# Tuning an antibody Fv against a nuclear transport factor 2 family protein

The target is a nuclear transport factor 2 family protein from Methanocorpusculaceae, possibly a single domain of it.

Target sequence: MMKPPVQSEEEISKTLLSLLDAYETADIVGIQRYMSRDVDIHVHELNLRGCAAFFKIYHPEKITLSDFSVKTLGDVGWGYGTITRKNSVMHFSTVFKKKRNHEWKMVHLHLSDACL

Starting Fv: VH: EVQLVESGGGLVQPGGSLRLSCAASEITFNDGYMRWVRQAPGKGLEWVSDIYGRDLTSYADSVKGRFSISRDNSKNTMYLQMSDLRAEDTAVYYCARDQGPGHQLLDVWGQGTTVTVSS VL: DIQMTQSPASLSASVGDRVTISCQASQDIDYDVNWYQHKPGRAPKLLIFDADYLGTGVPSRFSGSGSGTHFTLTISSLQPEDIATYYCLQNNDWKFTFGGGTKVEIK

Backbone model:
């Protein structure tokens, strides 16, 4: 049996990079297409329930991705990595869900300081 | 930005064949779906076929067995080979895709190419 | 396949009128509806995606709403350049289906 292509992990990686680019450039449509309407975002003590809540505090800024590791099982992808924003290094974990139409969307993001 | 240009439309007799092309800027074979959508005179938009990557294809029931979608990544071009054409295949044929990864939006469309099946 | 039933088939309204177009899905499709504007001789243009998100560069007089099986497109103040046929599209399944279209005219 031939091994299937590693398309899901590549698609999630492309989606995350596209989401970060949209974030940096204030591309609202780009953010909306890659983020679930019901996304949960946890940053320090802030818990944002939904894409609408995220946009109330959103400001474009440069985010540099330095690490990212992702695995998939069926329609779920999960990963973790490291980003840099405003000279602050942060660790993150994230969950993506593939919809019936094969679109990957971020459904969960947790950011914590890397400390130091 | 990705731009799409269709070509290959024309007048053809019933039972005939025609190949449509959709040339795309900066597309790789793994860069999402490419789709054909048509509009018959006086009718609405109808999905016809799509291709993901090199070989994941699907077809509307109305064209299955008669149309074949394919992709040539060296030319950044998608094709629709139409065979056994019928009067009801008369339409403007559009190619469409998403600007970025994925296929939710269909926000990039070509201008269309016209196929007329008539004696 | 998921069927999209669009109504009305056509309508006529005055400049400045509020216009509402409906789509009904044959099954629950969550928020997976896009709306397109199509003028003859032109490429279709994305107006609304994911039921209520505005496409890039689309005037704010366009809005979408709905979830599950019933969806609407609203033009809050019809303008002369809005003469077109409008289509809903479900993308809940990778086999996309369009509604039948609504032709909008200025009277």
């Amino acid at each position: 049996m031939m091994k299937p292509p590693v398309q899901s992990e590549e698609e999630i990686s492309k989606t995350l990079l596209s989401l970060l680019d949209a974030y940096e450039t204030a591309d609202i449509v780009g953010i909306q297409r890659y983020m679930s309407r019901d996304v949960d975002i946890h940053v320090h003590e802030l818990n944002l329930r939904g894409c609408a809540a995220f946009f109330k505090i959103y400001h474009p800024e440069k985010i540099t991705l330095s690490d990212f590791s992702v695995k998939t099982l069926g329609d779920v992808g999960w990963g973790y990595g490291t980003i840099t924003r405003k000279n602050s290094v942060m660790h993150f974990s994230t969950v993506f869900k593939k919809k019936r139409n094969h679109e990957w969307k971020m459904v969960h993001l947790h950011l914590s300081d890397a400390c130091l | 930005e990705v731009q799409l240009v269709e070509s290959g439309g024309g007048l053809v007799q019933p039972g005939g064949s025609l190949r449509l092309s959709c040339a795309a800027s900066e597309i790789t074979f793994n860069d999402g779906y490419m789709r054909w959508v048509r509009q018959a005179p006086g009718k609405g938009l109808e999905w016809v076929s799509d291709i993901y990557g090199r070989d994941l294809t699907s077809y509307a029931d109305s064209v299955k067995g008669r149309f074949s979608i394919s992709r040539d990544n060296s030319k950044n071009t998608m094709y629709l080979q139409m065979s056994d054409l019928r009067a009801e295949d008369t339409a403007v044929y559009y190619c469409a895709r998403d600007q970025g990864p994925g296929h939710q939006l269909l926000d990039v469309w070509g201008q269309g190419t016209t196929v007329t099946v008539s004696s | 396949d998921i069927q999209m039933t669009q109504s009305p088939a056509s309508l006529s309204a005055s400049v400045g009128d509020r216009v509402t177009i409906s789509c009904q899905a044959s099954q629950d499709i969550d928020y997976d509806v896009n709306w397109y504007q199509h003028k003859p001789g032109r490429a279709p243009k994305l107006l609304i995606f994911d039921a209520d998100y505005l496409g890039t560069g689309v005037p704010s007089r366009f809005s979408g709403s709905g979830s599950g099986t019933h969806f609407t497109l609203t033009i809050s103040s019809l303008q002369p350049e809005d003469i077109a046929t409008y289509y809903c599209l479900q993308n809940n399944d990778w086999k996309f289906t369009f509604g039948g279209g609504t032709k909008v005219e200025i009277k």

All structures and outcomes here are computed predictions, untested by experiment. Binder residues carry H: or L: for the heavy or light chain, and target residues have no prefix. Numbering is sequential along each chain.

The starting Fv sits across helical residues such as V29, Q32 and R33, loop residue R37, and the stretch from K99 to K105. CDR-H3 lies in the middle, where H:D98 forms a salt bridge with R33 and H:P101 hydrogen-bonds through the backbone to R33 and Y34. The light chain sets aspartates against R37, K99 and K105, and aromatic rings against V29, Q32 and R37. Each mutant is built on the best design so far and compared with it.

## H:Q99→R

In CDR-H3, H:Q99 only grazes R33. Set against the starting design, the arginine mutant has the advantage in predicted binding and is carried forward. H:R99 makes no lasting contact with the target, so the contacts leave the gain unexplained.

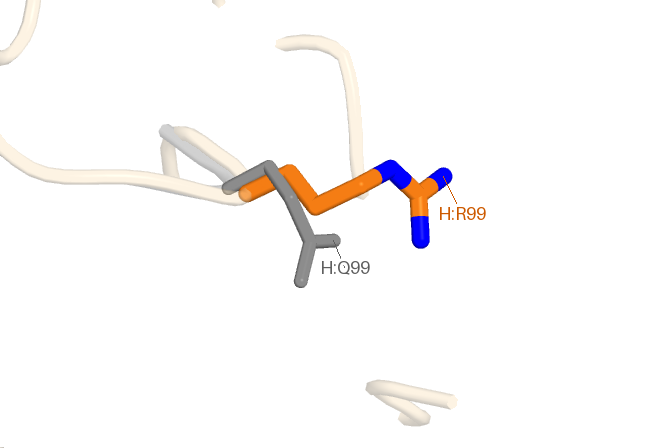
H:Q99→R, with no target residue near enough to draw; close-ups show old side chains in gray, new ones in orange and target residues in blue. These views use one predicted model apiece and draw its polar contacts as dashes; the text follows the consensus of the predictions, so the two can differ.

## H:Q104→G

H:Q104, also in CDR-H3, rests on E103 and hydrogen-bonds to K105. Applied to this binder, the swap is predicted to be highly detrimental, and it is dropped. Glycine keeps neither contact, and the hydrogen bonds of neighboring H:H103 rearrange. Removing the side chain probably costs a polar anchor while loosening the loop.

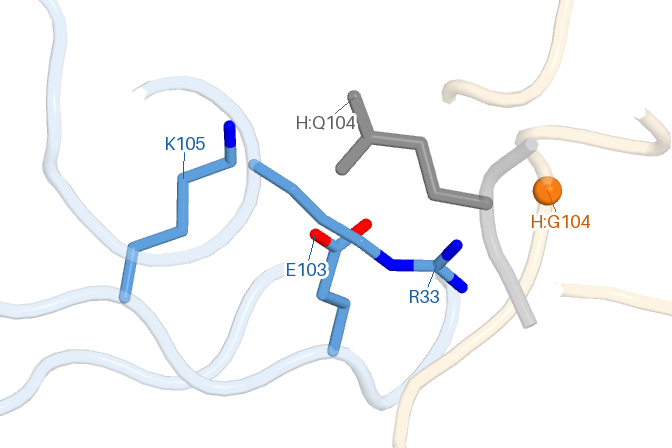
H:Q104→G with target R33, E103 and K105.

## H:L56→I + L:D32→F + L:F49→A

H:L56 in CDR-H2 has no stable contact, L:D32 in CDR-L1 pairs with K99, and framework residue L:F49 covers V29, Q32 and R33. Predicted binding worsens sharply, and the mutant is discarded. It cannot be placed reliably on the target. Losing a charge pair and a broad ring could both matter, but their effects are not separable here.

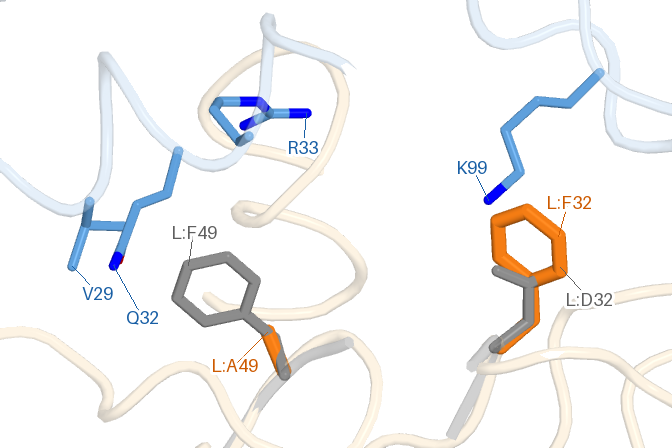
L:F49→A and L:D32→F, overlaid on the earlier pose, with target V29, Q32, R33 and K99.

## L:D93→W

L:D93 in CDR-L3 lies against R100 and forms a salt bridge with it. The comparison of modelled binding strongly favors the best design so far, so aspartate stays. Tryptophan still touches R100 but cannot balance its charge, which likely explains part of the loss. Farther away, R33 trades H:D98 for L:D50 as its partner.

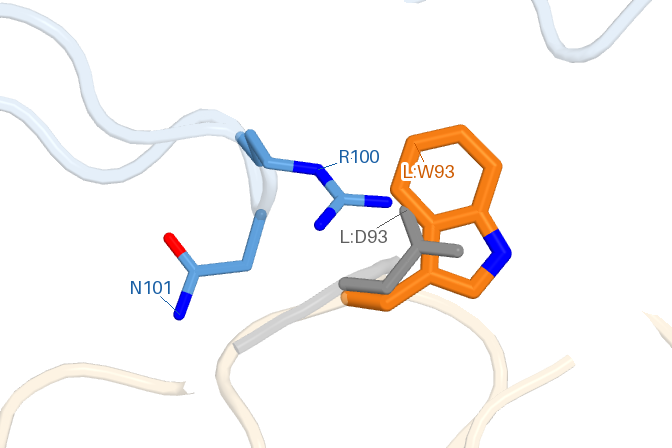
L:D93→W with target R100 and N101.

## H:H103→Y

H:H103 in CDR-H3 contacts H102 and E103, and hydrogen-bonds to both E103 and the backbone of N101. Tyrosine is predicted to harm binding greatly and is not kept. It leans on E103 but retains none of those hydrogen bonds. Its longer ring seems poorly shaped to reach the N101 backbone with a polar group.

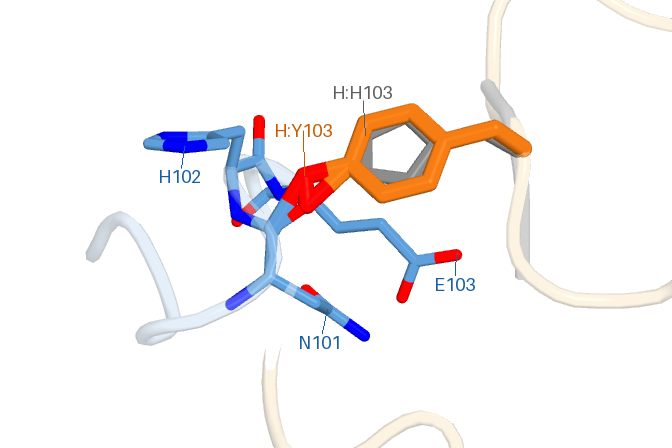
H:H103→Y with target N101, H102 and E103.

## L:D52→R + L:G55→L + L:N92→S

In CDR-L2, L:D52 forms a salt bridge with R37 and L:G55 brushes V29, while L:N92 in CDR-L3 hydrogen-bonds to R100. Expected binding falls steeply, and the set is rejected. No dependable pose emerges. Placing arginine opposite R37 may turn attraction into repulsion, although the other swaps could contribute.

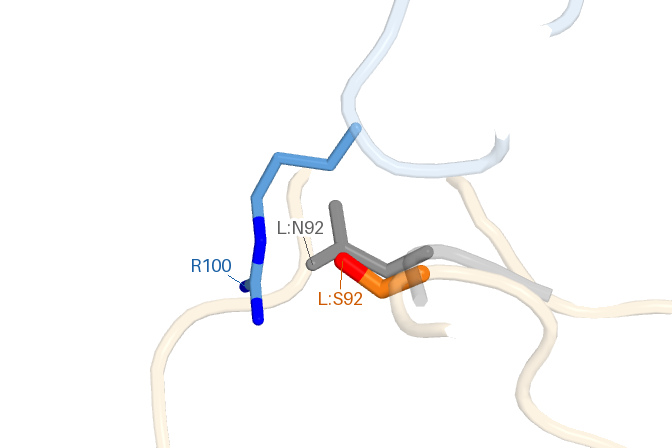
L:N92→S, overlaid on the earlier pose, with target R100.

## L:F49→Q + L:Y53→Q + L:W94→R

L:F49 covers V29, Q32 and R33, L:Y53 in CDR-L2 rests on Q32, and L:W94 in CDR-L3 touches H102. In predicted binding, the best design so far wins by a wide margin and stays. The mutant's placement is too uncertain to read contacts from. It removes three rings and adds positive charge near a basic surface, and any of these changes might be responsible.

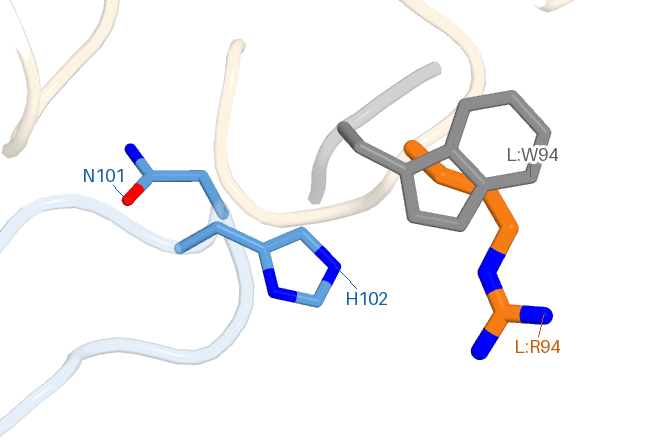
L:W94→R, overlaid on the earlier pose, with target N101 and H102.

## H:L56→F

H:L56 has no consistent partner on the target. The swap is predicted to be about neutral for binding, so leucine remains. Phenylalanine reaches P4 and P5, near the target's N-terminus. Contact with this peripheral, possibly mobile segment apparently adds little.

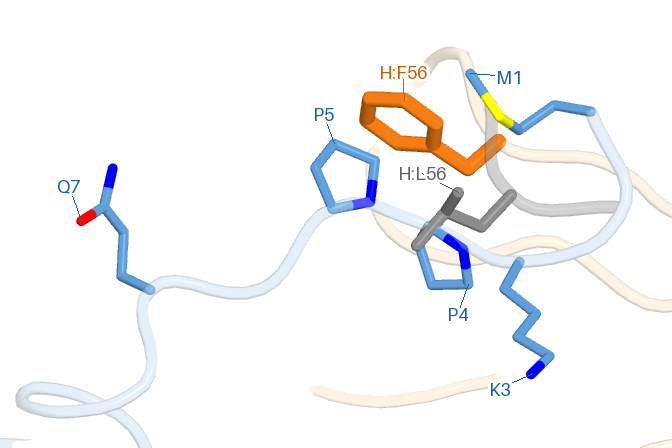
H:L56→F with target K3, P4, P5 and Q7.

## H:H103→N + L:G55→M + L:N92→D

H:H103 engages N101, H102 and E103, L:G55 scarcely reaches V29, and L:N92 hydrogen-bonds to R100. Modelled binding improves, and all three swaps join H:R99 in the best design so far.

Asparagine gives up some of histidine's contacts but, unlike tyrosine, keeps the hydrogen bond to the N101 backbone and the backbone bond to E103. Methionine lays a nonpolar side chain on V29, and aspartate turns the R100 contact into a salt bridge. Meanwhile, L:D50 shifts its charge pairing from K105 to R37, and H:D98 comes near the like-charged E103. Each swap makes chemical sense, but the credit belongs to the set.

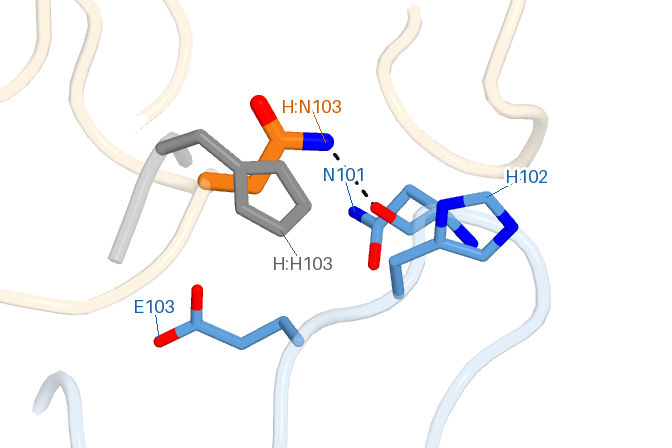
H:H103→N with target N101, H102 and E103.

## H:P101→G + L:Y31→D + L:N91→T

H:P101 nestles against K14, S18 and Y34, with backbone hydrogen bonds to R33 and Y34. L:Y31 in CDR-L1 lies on R37, and L:N91 in CDR-L3 makes a backbone hydrogen bond to N101. The predicted advantage goes to the best design so far, which is retained.

Aspartate gains a salt bridge with R37 and threonine preserves the N101 bond, but glycine loses all of proline's contacts. The links from H:D31 to K14 and H:Y52 to E11 also disappear. Loss of the rigid proline is a plausible cause, though it is not isolated.

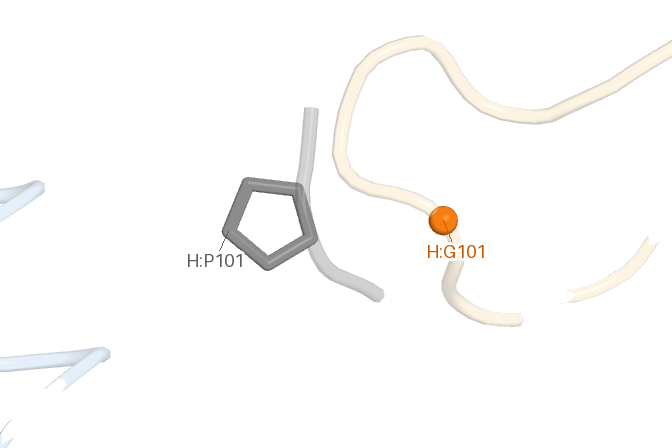
H:P101→G, with the old binder overlaid on the new pose and no target residue near enough to draw.

## L:Y31→F

The ring of L:Y31 lies against R37. Phenylalanine is predicted to leave binding roughly unchanged, and tyrosine stays. The new ring makes the same contact, suggesting that the hydroxyl contributes little.

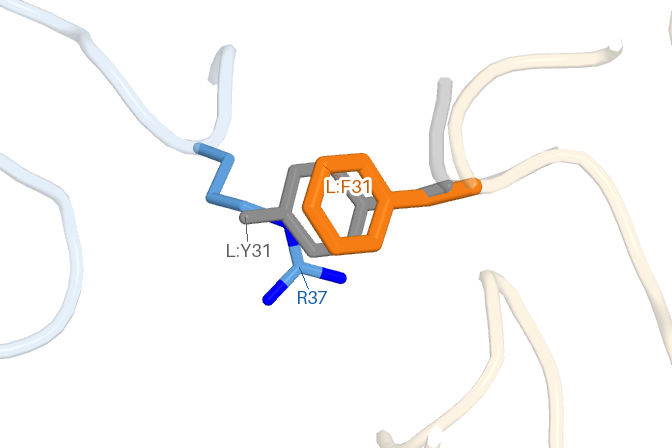
L:Y31→F with target R37.

## L:M55→W

L:M55 sits against V29. Computed binding worsens greatly with tryptophan, so methionine is kept. The ring still meets V29, but H:P101 loses its backbone hydrogen bond to Y34. A bulky, rigid side chain may nudge the Fv out of position where flexible methionine can adapt.

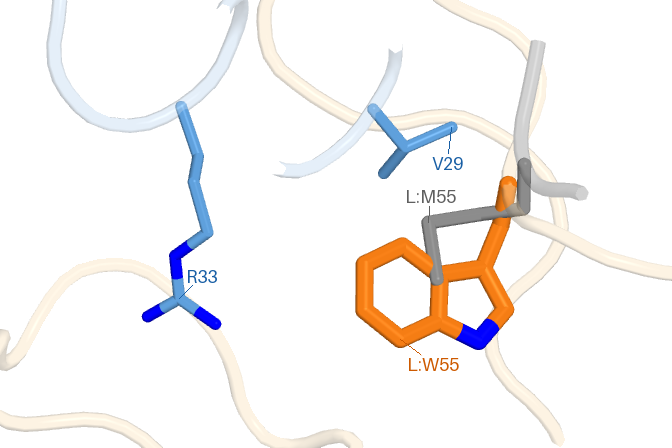
L:M55→W with target V29 and R33.

## L:Y53→K

L:Y53 now spans Q32 and R37. Against the lysine mutant, the best design so far is far ahead in predicted binding and remains in place. The mutant has no trustworthy pose. Lysine removes a flat contact surface and brings positive charge toward R37, and both probably count against it.

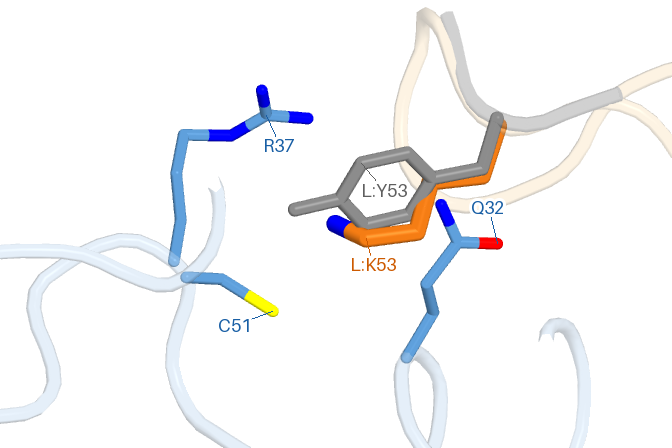
L:Y53→K, overlaid on the earlier pose, with target Q32, R37 and C51.

## L:W94→T

At this stage, L:W94 only skims R100, N101 and H102. The swap is predicted to benefit binding and is carried forward. Threonine settles against N101 and H102 despite being much smaller. A compact side chain seems to fit this turn more closely than the large indole does.

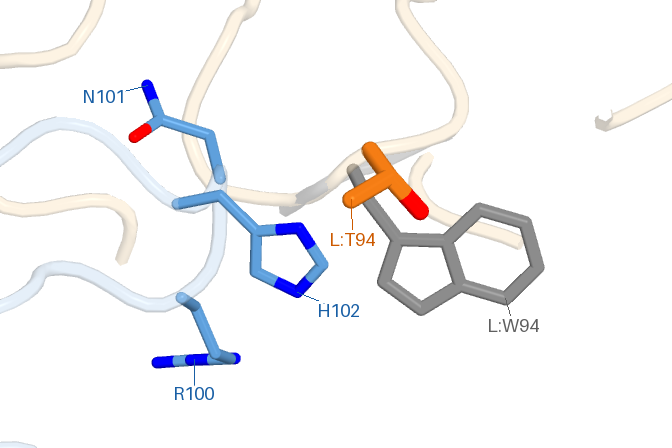
L:W94→T with target R100, N101 and H102.

## H:L105→Y

H:L105 in CDR-H3 rests against R33. Expected binding worsens, and leucine stays. Tyrosine keeps that contact and adds a hydrogen bond to K105, but H:Q104 loses its bonds to E103 and K105, and L:D50 loses its salt bridge with R37. The new bond appears to cost more than it brings.

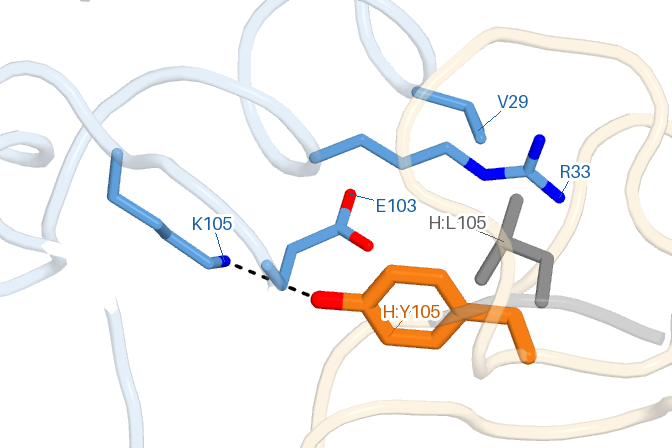
H:L105→Y with target V29, R33, E103 and K105.

## The resulting design and what the target wants

The overall best design carries H:Q99→R + H:H103→N + L:G55→M + L:N92→D + L:W94→T. Its interface is modelled with confidence, and it is predicted to bind far better than the start.

Final Fv: VH: EVQLVESGGGLVQPGGSLRLSCAASEITFNDGYMRWVRQAPGKGLEWVSDIYGRDLTSYADSVKGRFSISRDNSKNTMYLQMSDLRAEDTAVYYCARDRGPGNQLLDVWGQGTTVTVSS VL: DIQMTQSPASLSASVGDRVTISCQASQDIDYDVNWYQHKPGRAPKLLIFDADYLMTGVPSRFSGSGSGTHFTLTISSLQPEDIATYYCLQNDDTKFTFGGGTKVEIK

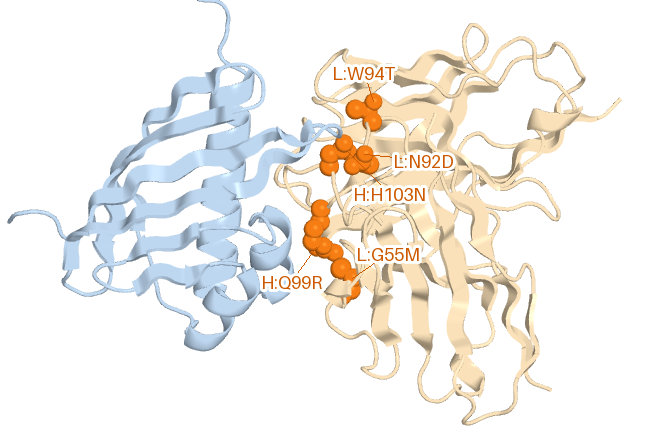
The whole final complex, with the target in pale blue, the binder in pale orange and side chains that differ from the start as orange spheres.

The predictions favor acidic side chains facing this largely basic site: H:D98 at R33, L:D32 at K99, L:D50 and L:D52 at R37, and L:D92 and L:D93 near R100. Of these, only L:D93 is examined by a single swap. Alongside them, the preferred design keeps rings at L:F49 and L:Y53, either tyrosine or phenylalanine at L:31, and flexible L:M55 over V29.

In CDR-H3, the models favor compact hydrogen-bonding side chains at H:103 and H:104 along N101 to K105, with H:P101 against the target's helices and H:L105 on R33. Small L:T94 suits the neighboring turn, while H:R99 is favored for reasons the contacts do not reveal.

The predictions argue against positive charge near R37, glycine in place of CDR-H3's contact residues, and large rings at H:103, H:105, L:55 or L:93. A new contact is most promising when it leaves the surrounding hydrogen bonds and salt bridges intact.